Biochemist: The target is a reverse transcriptase zinc-binding domain protein from Artemisia annua, or possibly one domain of it: MGPSKEEETRDHCFFICPIIKIIWFRIWNWWDAPSSFNPSLLNIISGNFGFFKDKWGIKLFQAVCFTSIWHIWNWRNKICHASSEDERIAFRNEDIFPLIQRTSLLWASNRASNNRFSWKHWIHNSADLNTS

The starting design is a 67-residue minibinder: SEMKQLIAALRIYIRDLKAAIKQLEAQGPSEENREDIMIFKEQAAFYQKLLEDFEEEDAEEEAEESQ

Folding the sequences together gives this model.
């Protein structure tokens, strides 16, 4: 049997909706994650990303995924609570991917003891940013 | 179980967020630090609620197994 019914409902909300899947495909492409890896709360929270070479890469990608879940939740809440149809359309058309990249850079910068992370390095392939 | 592994992993991520908040607070006040602290606090609050949901689900599963 798969995950609980409550976990399946949360997985649908965060991962399966077609617009949200596009965001996850962009994240996967950004980190060169294999297309066979399916994002889910279980997979992300557990940190079982078998395609990284070291624990630091795993922690970085996991933080990107946690950041993404949080931004998707905020984005959905904005759409749900929009005061007009025009506002709802504007929120729905908002590209949250750059916000995900910026917020996750904040996390990465706080975990590194120096300013080795630049915006340009971060957005072009963060999997190459191996700092020990 | 998988649920207990999820709970343990969430506790670690929340601890990491709280540690980042403490490090930023120790650096002293600044406009940039204020926003960064707020972002981490909002994430920590979100994931704390998720953790509580998982803890409640785990307790319900144990109760059902006892019956």
């Amino acid at each position: 049997m798969g995950p609980s019914k409550e976990e399946e409902t949360r997985d649908h909300c965060f991962f399966i909706c077609p617009i949200i899947k596009i965001i996850w495909f962009r994240i996967w492409n950004w980190w060169d994650a294999p297309s066979s890896f399916n994002p889910s709360l279980l997979n992300i929270i557990s940190g079982n990303f078998g395609f990284f070479k070291d624990k630091w890469g795993i922690k970085l990608f996991q933080a990107v995924c946690f950041t993404s879940i949080w931004h998707i939740w905020n984005w959905r809440n904005k759409i749900c609570h929009a005061s007009s149809e025009d506002e709802r359309i504007a929120f729905r058309n908002e590209d949250i991917f750059p916000l995900i990249q910026r917020t996750s850079l904040l996390w990465a910068s706080n975990r590194a003891s120096n300013n080795r992370f630049s915006w340009k390095h971060w957005i072009h392939n963060s999997a190459d940013l191996n700092t020990s | 179980s998988e649920m207990k592994q999820l709970i343990a992993a969430l506790r670690i991520y929340i601890r990491d967020l709280k540690a980042a908040i403490k490090q930023l607070e120790a650096q002293g006040p600044s406009e940039e630090n204020r926003e960064d602290i707020m972002i981490f606090k909002e994430q920590a609050a979100f994931y704390q609620k998720l953790l509580e949901d998982f803890e409640e689900e785990d307790a319900e599963e144990e109760a059902e197994e006892s019956q």

Where do they meet?

Structural biologist: Two binder helices lie against a helical surface of the target. It offers hydrophobic side chains, including Ile45, Phe66, Trp70, Leu106 and Trp107, alongside the positively charged Arg10 and Lys59. All the structures and outcomes here are computed predictions, not measurements.

Biochemist: Might Glu2Asp + Leu24Asn be expected to bind more poorly than the starting design?

Structural biologist: Yes, poorer binding is expected. In the binder's first helix, Asp2 still touches the target's Leu42, while position 24 trades packing against the target's Asn110 for a hydrogen bond. An exposed hydrogen bond competes with water and may add little, though either substitution could be responsible.

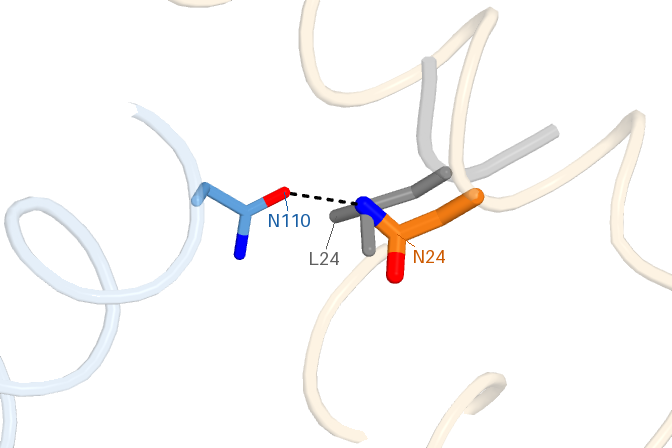
Leu24Asn beside the target's Asn110, with the old side chain gray, the new one orange and target residues blue. Here and below, any dashes link polar atoms that lie close in one sampled model; the description keeps to bonds found in a majority of the models.

Biochemist: What would you expect from Asp16Glu?

Structural biologist: Expect weaker binding. The longer first-helix side chain keeps its salt bridge to the target's Lys59 and adds Arg111. Elsewhere, binder Asp53 pairs with target Arg10, and binder Leu24 leaves target Asn110. These contacts don't readily explain the decline.

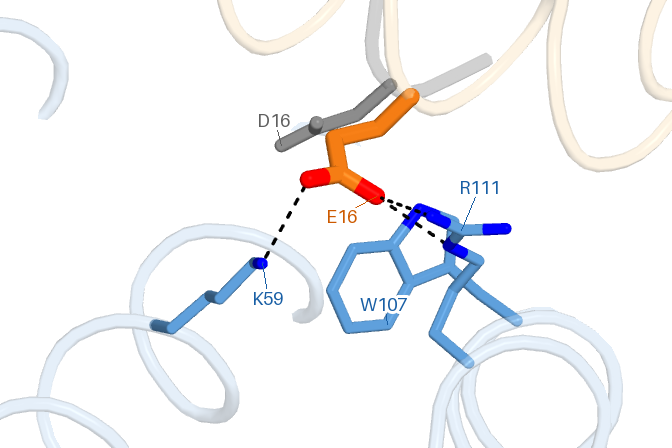
Asp16Glu with the target's Lys59, Trp107 and Arg111.

Biochemist: What happens to binding with Ala9Gly?

Structural biologist: It probably improves, making this mutant the running best. Without its methyl group, this first-helix residue only grazes the target's Ile45. Binder Asp53 and Leu24 change just as in the previous mutant, so they hardly explain the gain. Glycine usually destabilizes helices, but here it may let the helix settle more comfortably.

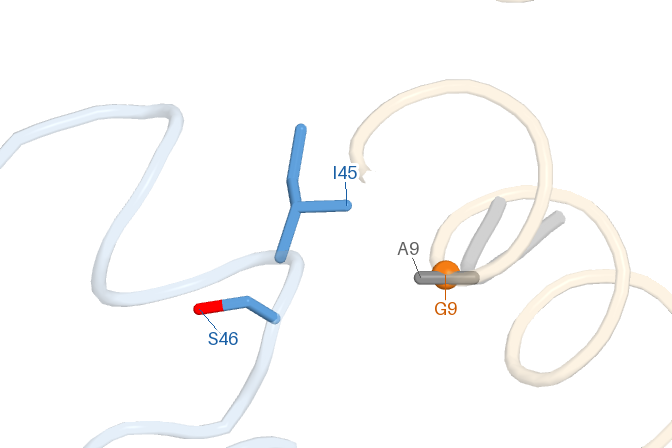
Ala9Gly near the target's Ile45 and Ser46.

Biochemist: Does Ala20Tyr + Phe40Met weaken or strengthen predicted binding?

Structural biologist: It weakens it greatly. Binder position 20, in the first helix, adds the target's Trp107 to its Asn110 contact. Position 40, in the second, keeps the target's Leu106 but loses Trp107. Binder Tyr13 also leaves target Ala63. Crowding by tyrosine or loss of the phenylalanine ring could be the cause.

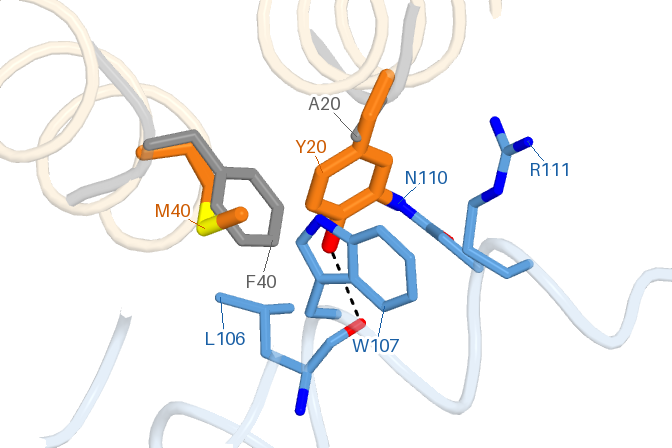
Ala20Tyr + Phe40Met among the target's Leu106, Trp107, Asn110 and Arg111.

Biochemist: Might Leu10Tyr + Ala20Tyr be expected to bind more poorly?

Structural biologist: Yes, much more poorly. Binder Tyr10 keeps the target's Ile45, adds Phe66 and hydrogen-bonds to Leu41's backbone, while Tyr20 moves from the target's Asn110 to Trp107 and Arg111. But the binder's Leu6, Tyr13 and Asp16 all lose contacts, suggesting that the added bulk displaces the first helix.

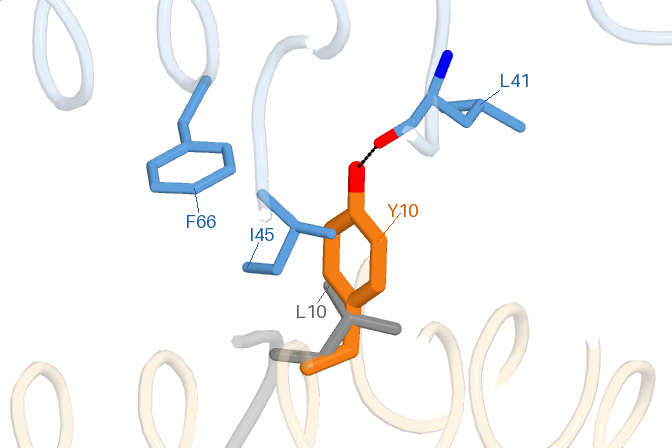
Leu10Tyr with the target's Leu41, Ile45 and Phe66.

Biochemist: What would you expect from Phe40His?

Structural biologist: Expect far weaker binding than the running best. Histidine keeps the target's Leu106 and hydrogen-bonds to Asn110, but loses Trp107. This hydrophobic patch seems to prefer a nonpolar ring.

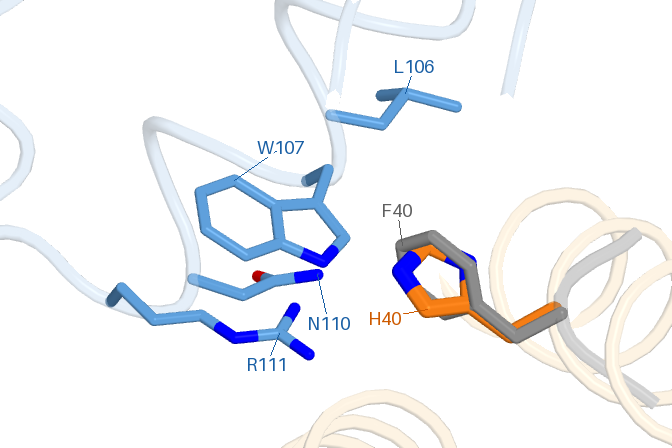
Phe40His with the target's Leu106, Trp107, Asn110 and Arg111.

Biochemist: What happens with Leu50Tyr + Glu57Leu?

Structural biologist: Predicted binding deteriorates sharply, and the binder can't be placed reliably. In the running best, both second-helix residues meet the target's Arg10, Leu50 through packing and Glu57 through a salt bridge. Added bulk or lost charge might be responsible.

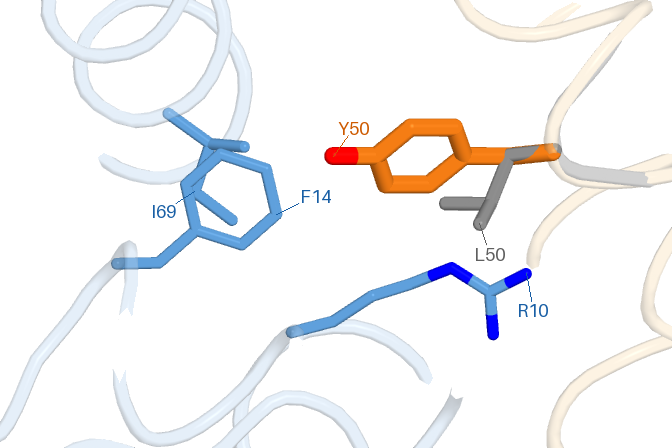
Leu50Tyr overlaid on the earlier pose, near the target's Arg10, Phe14 and Ile69.

Biochemist: Does Tyr13Met + Ala20Gln weaken or strengthen binding?

Structural biologist: It is predicted to weaken it greatly, leaving no trustworthy binding arrangement. Binder Tyr13 normally spans the target's Ala63, Phe66 and Trp107, which flexible methionine may cover poorly. Glutamine replacing the small alanine beside the target's Asn110 could also contribute.

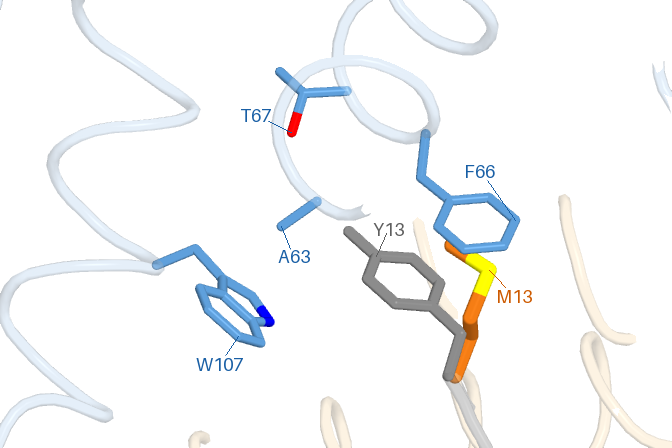
Tyr13Met overlaid on the earlier pose, with the target's Ala63, Phe66, Thr67 and Trp107.

Biochemist: Might Phe40Gln + Leu50Pro be expected to bind more poorly?

Structural biologist: Yes, poorer binding is expected, in a different pose. Binder position 40 gives up the target's Leu106 and Trp107 without finding a stable partner, and position 50 moves from the target's Arg10 to Trp70. Glutamine removes a hydrophobic ring and proline tends to kink helices, so either could drive the rearrangement.

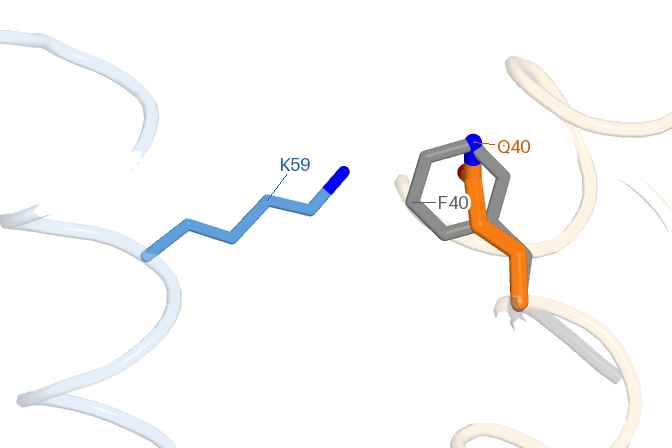
Phe40Gln with the old binder overlaid on the new pose, and the target's Lys59.

Biochemist: What would you expect from Glu57Arg?

Structural biologist: Expect roughly unchanged binding, so the running best keeps Glu57. That glutamate pairs with the target's Arg10 but sits near its like-charged Glu6 and Glu7. Arginine pairs with the target's Glu7 and Asp11 instead, and binder Leu24 regains target Asn110. This mixed-charge patch apparently accepts either sign.

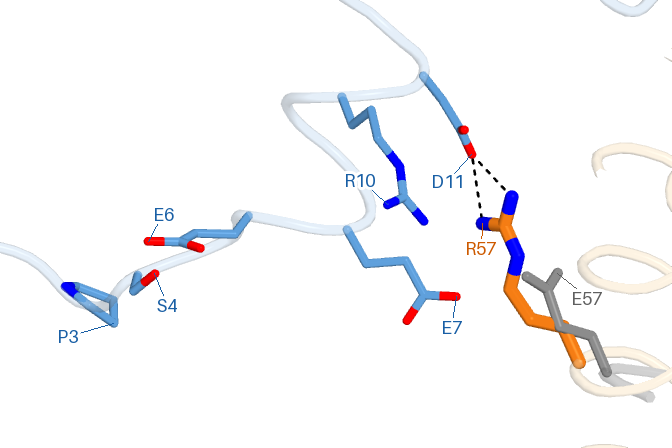
Glu57Arg near the target's Glu6, Glu7, Arg10 and Asp11.

Biochemist: What happens with Asp36Met + Leu50Gln?

Structural biologist: Binding probably deteriorates severely, and the pose becomes uncertain. The running best rests Asp36 against the target's Leu106 and Leu50 against its Arg10. Every mutant replacing Leu50 has fared worse, hinting that leucine matters, but each carries another substitution.

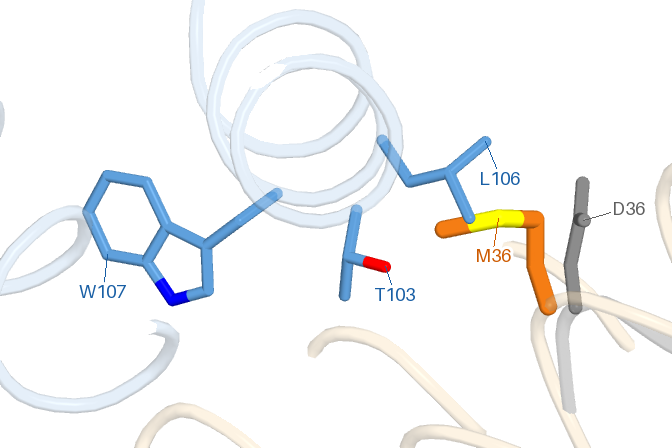
Asp36Met overlaid on the earlier pose, by the target's Thr103, Leu106 and Trp107.

Biochemist: Does Phe40Tyr + Glu42Asp weaken or strengthen predicted binding?

Structural biologist: It weakens it substantially. Binder Tyr40 keeps the target's Leu106 and Trp107, adding hydrogen bonds to their backbones and to Asn110. Binder Asp42 keeps the target's Trp70 and hydrogen-bonds to it. The contacts don't explain the loss, though stripping water from polar groups may cost more than the new bonds return.

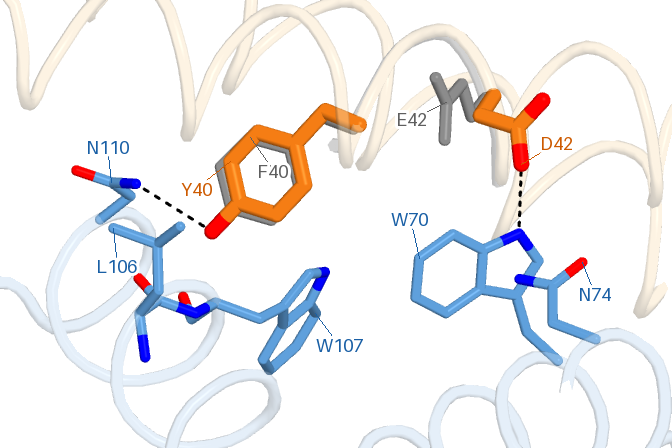
Phe40Tyr + Glu42Asp with the target's Trp70, Leu106, Trp107 and Asn110.

Biochemist: Might Gln43His + Phe46Leu be expected to bind more poorly?

Structural biologist: Yes, far more poorly, with no dependable pose. In the running best's second helix, Gln43 lies against the target's Trp70, and Phe46 nestles among its Phe14, Ile69, Trp70 and Trp73. Both substitutions alter the fit around Trp70, so this mutant can't separate their effects.

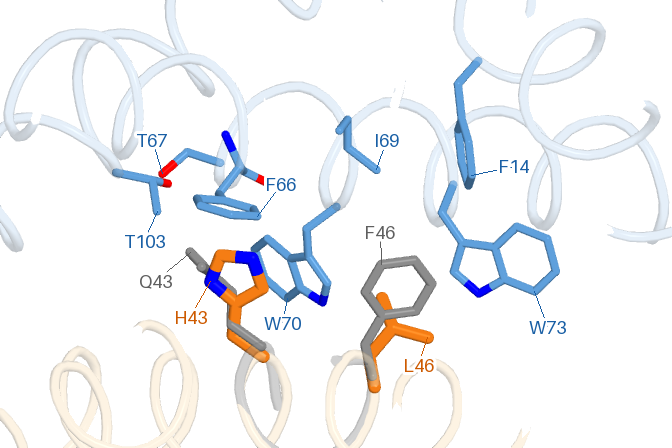
Gln43His + Phe46Leu overlaid on the earlier pose, with the target's Phe14, Ile69, Trp70 and Trp73.

Biochemist: What would you expect from Gln43Met?

Structural biologist: Expect much weaker binding. Methionine keeps the target's Trp70 and adds Phe66, but the binder shifts. Its Glu2, Leu6 and Tyr13 lose the target's Leu42, Ile45 and Ala63, respectively. A local hydrophobic gain seems to come at the first helix's expense.

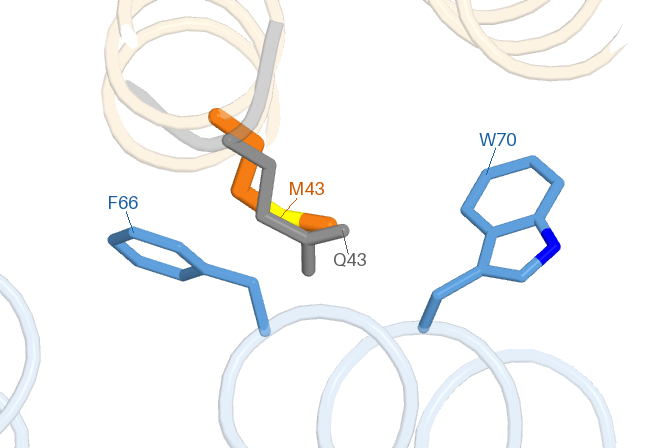
Gln43Met with the old binder overlaid on the new pose, by the target's Phe66 and Trp70.

Biochemist: What happens with Ile39Glu + Glu55Gln?

Structural biologist: Binding probably improves, and both substitutions join the running best. In the second helix, Glu39 retains isoleucine's packing on the target's Trp70, adding a salt bridge to Arg102 and hydrogen bonds to His71 and Thr103. Binder Glu42 leaves Trp70, while the first helix gains contacts with the target's Asn110 and Arg111. Position 55 has no consistent partner before or after. Glu39 is therefore the likelier contributor, matching the polar groups beside the tryptophan, but it isn't tried alone.

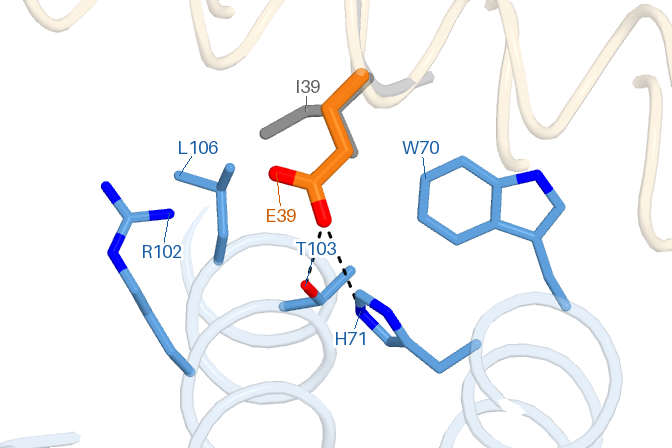
Ile39Glu with the target's Trp70, His71, Arg102 and Thr103.

Biochemist: On this new background, does Gln43Met weaken or strengthen binding?

Structural biologist: It weakens predicted binding. Methionine touches the target's Trp70 as glutamine does, but binder Tyr13 again loses target Ala63. Glutamine may be better at keeping both helices seated.

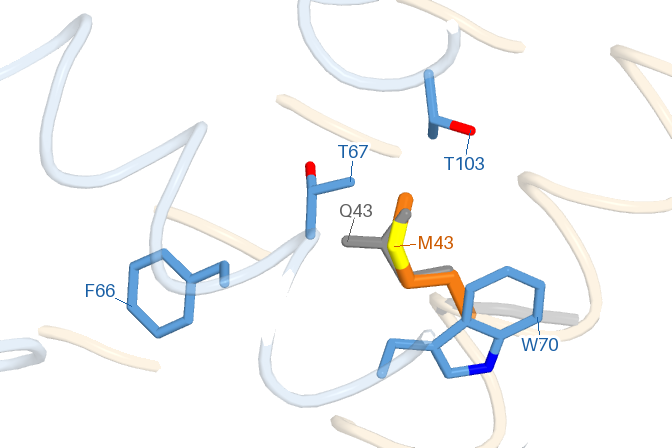
Gln43Met near the target's Phe66, Thr67, Trp70 and Thr103.

Biochemist: Might Phe46Leu alone be expected to bind more poorly?

Structural biologist: Yes, much more poorly, and no convincing pose emerges. This substitution is damaging even with Gln43 intact. Leucine is hydrophobic, but probably lacks the broad, flat surface suited to the target's Phe14, Ile69, Trp70 and Trp73.

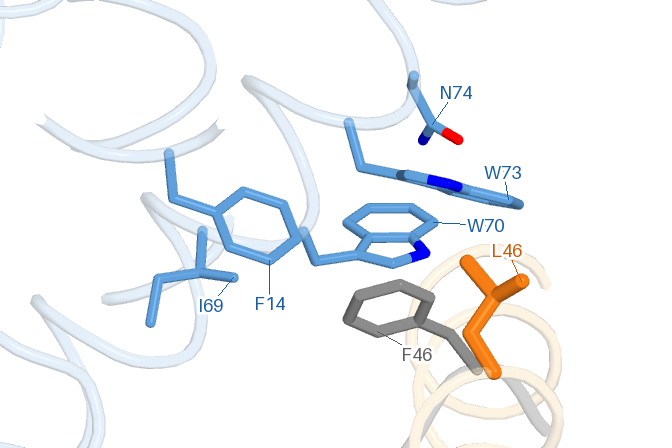
Phe46Leu overlaid on the earlier pose, among the target's Phe14, Ile69, Trp70 and Trp73.

Biochemist: What would you expect from Ala20Val + Phe54Tyr?

Structural biologist: Expect stronger binding, so both are carried forward. Where binder Ala20 touches only the target's Arg111, valine also reaches Trp107 and Asn110. Binder position 54 keeps the target's Arg10 and adds Leu41, and binder Phe40 gains target Thr103. Valine may fill a space too tight for tyrosine or glutamine, though Tyr54 could equally account for the gain.

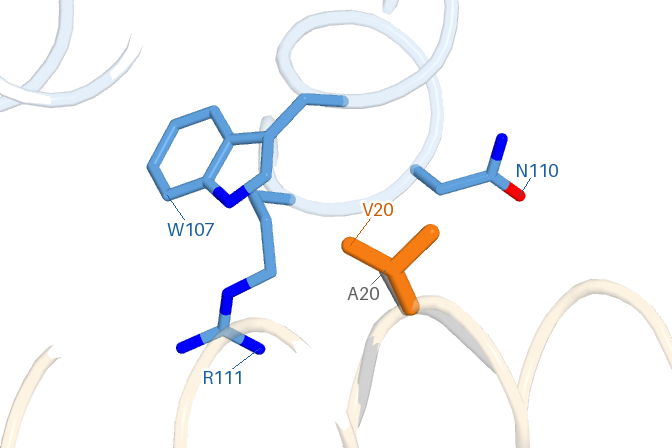
Ala20Val with the target's Trp107, Asn110 and Arg111.

Biochemist: What happens with Leu17Phe + Gln43Met?

Structural biologist: Binding probably deteriorates. In the first helix, Phe17 packs against the target's Trp107, which leucine only brushes. Binder Met43 adds the target's Thr67 and Thr103 to Trp70. However, binder Tyr13 loses the target's Ala63 and Trp107, gaining Gln62 instead. Displacing Tyr13 plausibly outweighs the new packing, and since Gln43Met is unfavorable alone, Phe17's own effect is unclear.

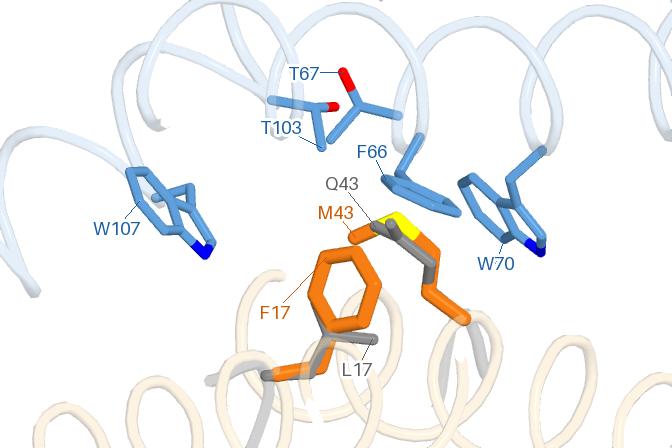
Leu17Phe + Gln43Met with the target's Thr67, Trp70, Thr103 and Trp107.

Biochemist: Which design is best overall?

Structural biologist: The one carrying Ala9Gly + Ala20Val + Ile39Glu + Phe54Tyr + Glu55Gln. It has a confidently modelled interface and is predicted to bind far better than the starting design: SEMKQLIAGLRIYIRDLKAVIKQLEAQGPSEENREDIMEFKEQAAFYQKLLEDYQEEDAEEEAEESQ

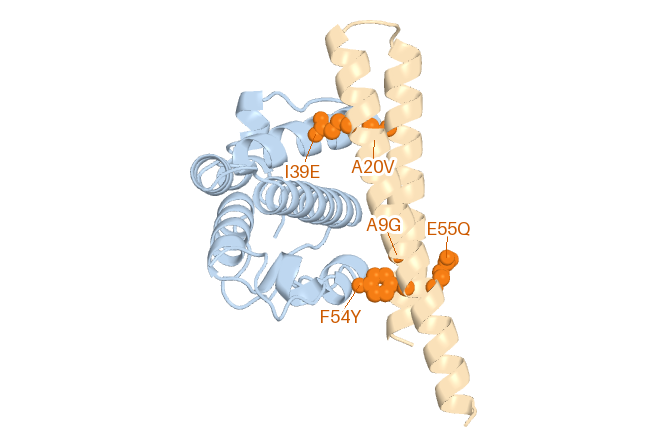
The final complex, with the target pale blue, the binder pale orange and side chains that differ from the start as orange spheres.

Biochemist: So what does this target want from a binder?

Structural biologist: The predictions favor an aromatic core: binder Phe46 in the target's cluster around Trp70 and Trp73, Phe40 against its Leu106 and Trp107, and Tyr13 across its Ala63, Phe66 and Trp107. The evidence is most direct for the two phenylalanines. Binder Tyr47 also meets the target's Phe66, though it is never varied.

Around that core, they favor compact binder residues, with glycine at 9 and probably valine at 20, plus glutamine at 43. Leu10, Leu50 and Tyr54 supply further packing. The binder's acidic residues answer the target's positive charges: Asp16 pairs with Lys59 and Arg111, Glu39 with Arg102, and Asp53 with Arg10. Binder position 57 tolerates either charge.

They argue against shrinking the binder's aromatic anchors, making position 40 more polar, lengthening Asp16, or putting methionine at 43 or tyrosine at 20. Extra contacts alone don't ensure better predicted binding, especially when they come with Tyr13 slipping off the target's Ala63.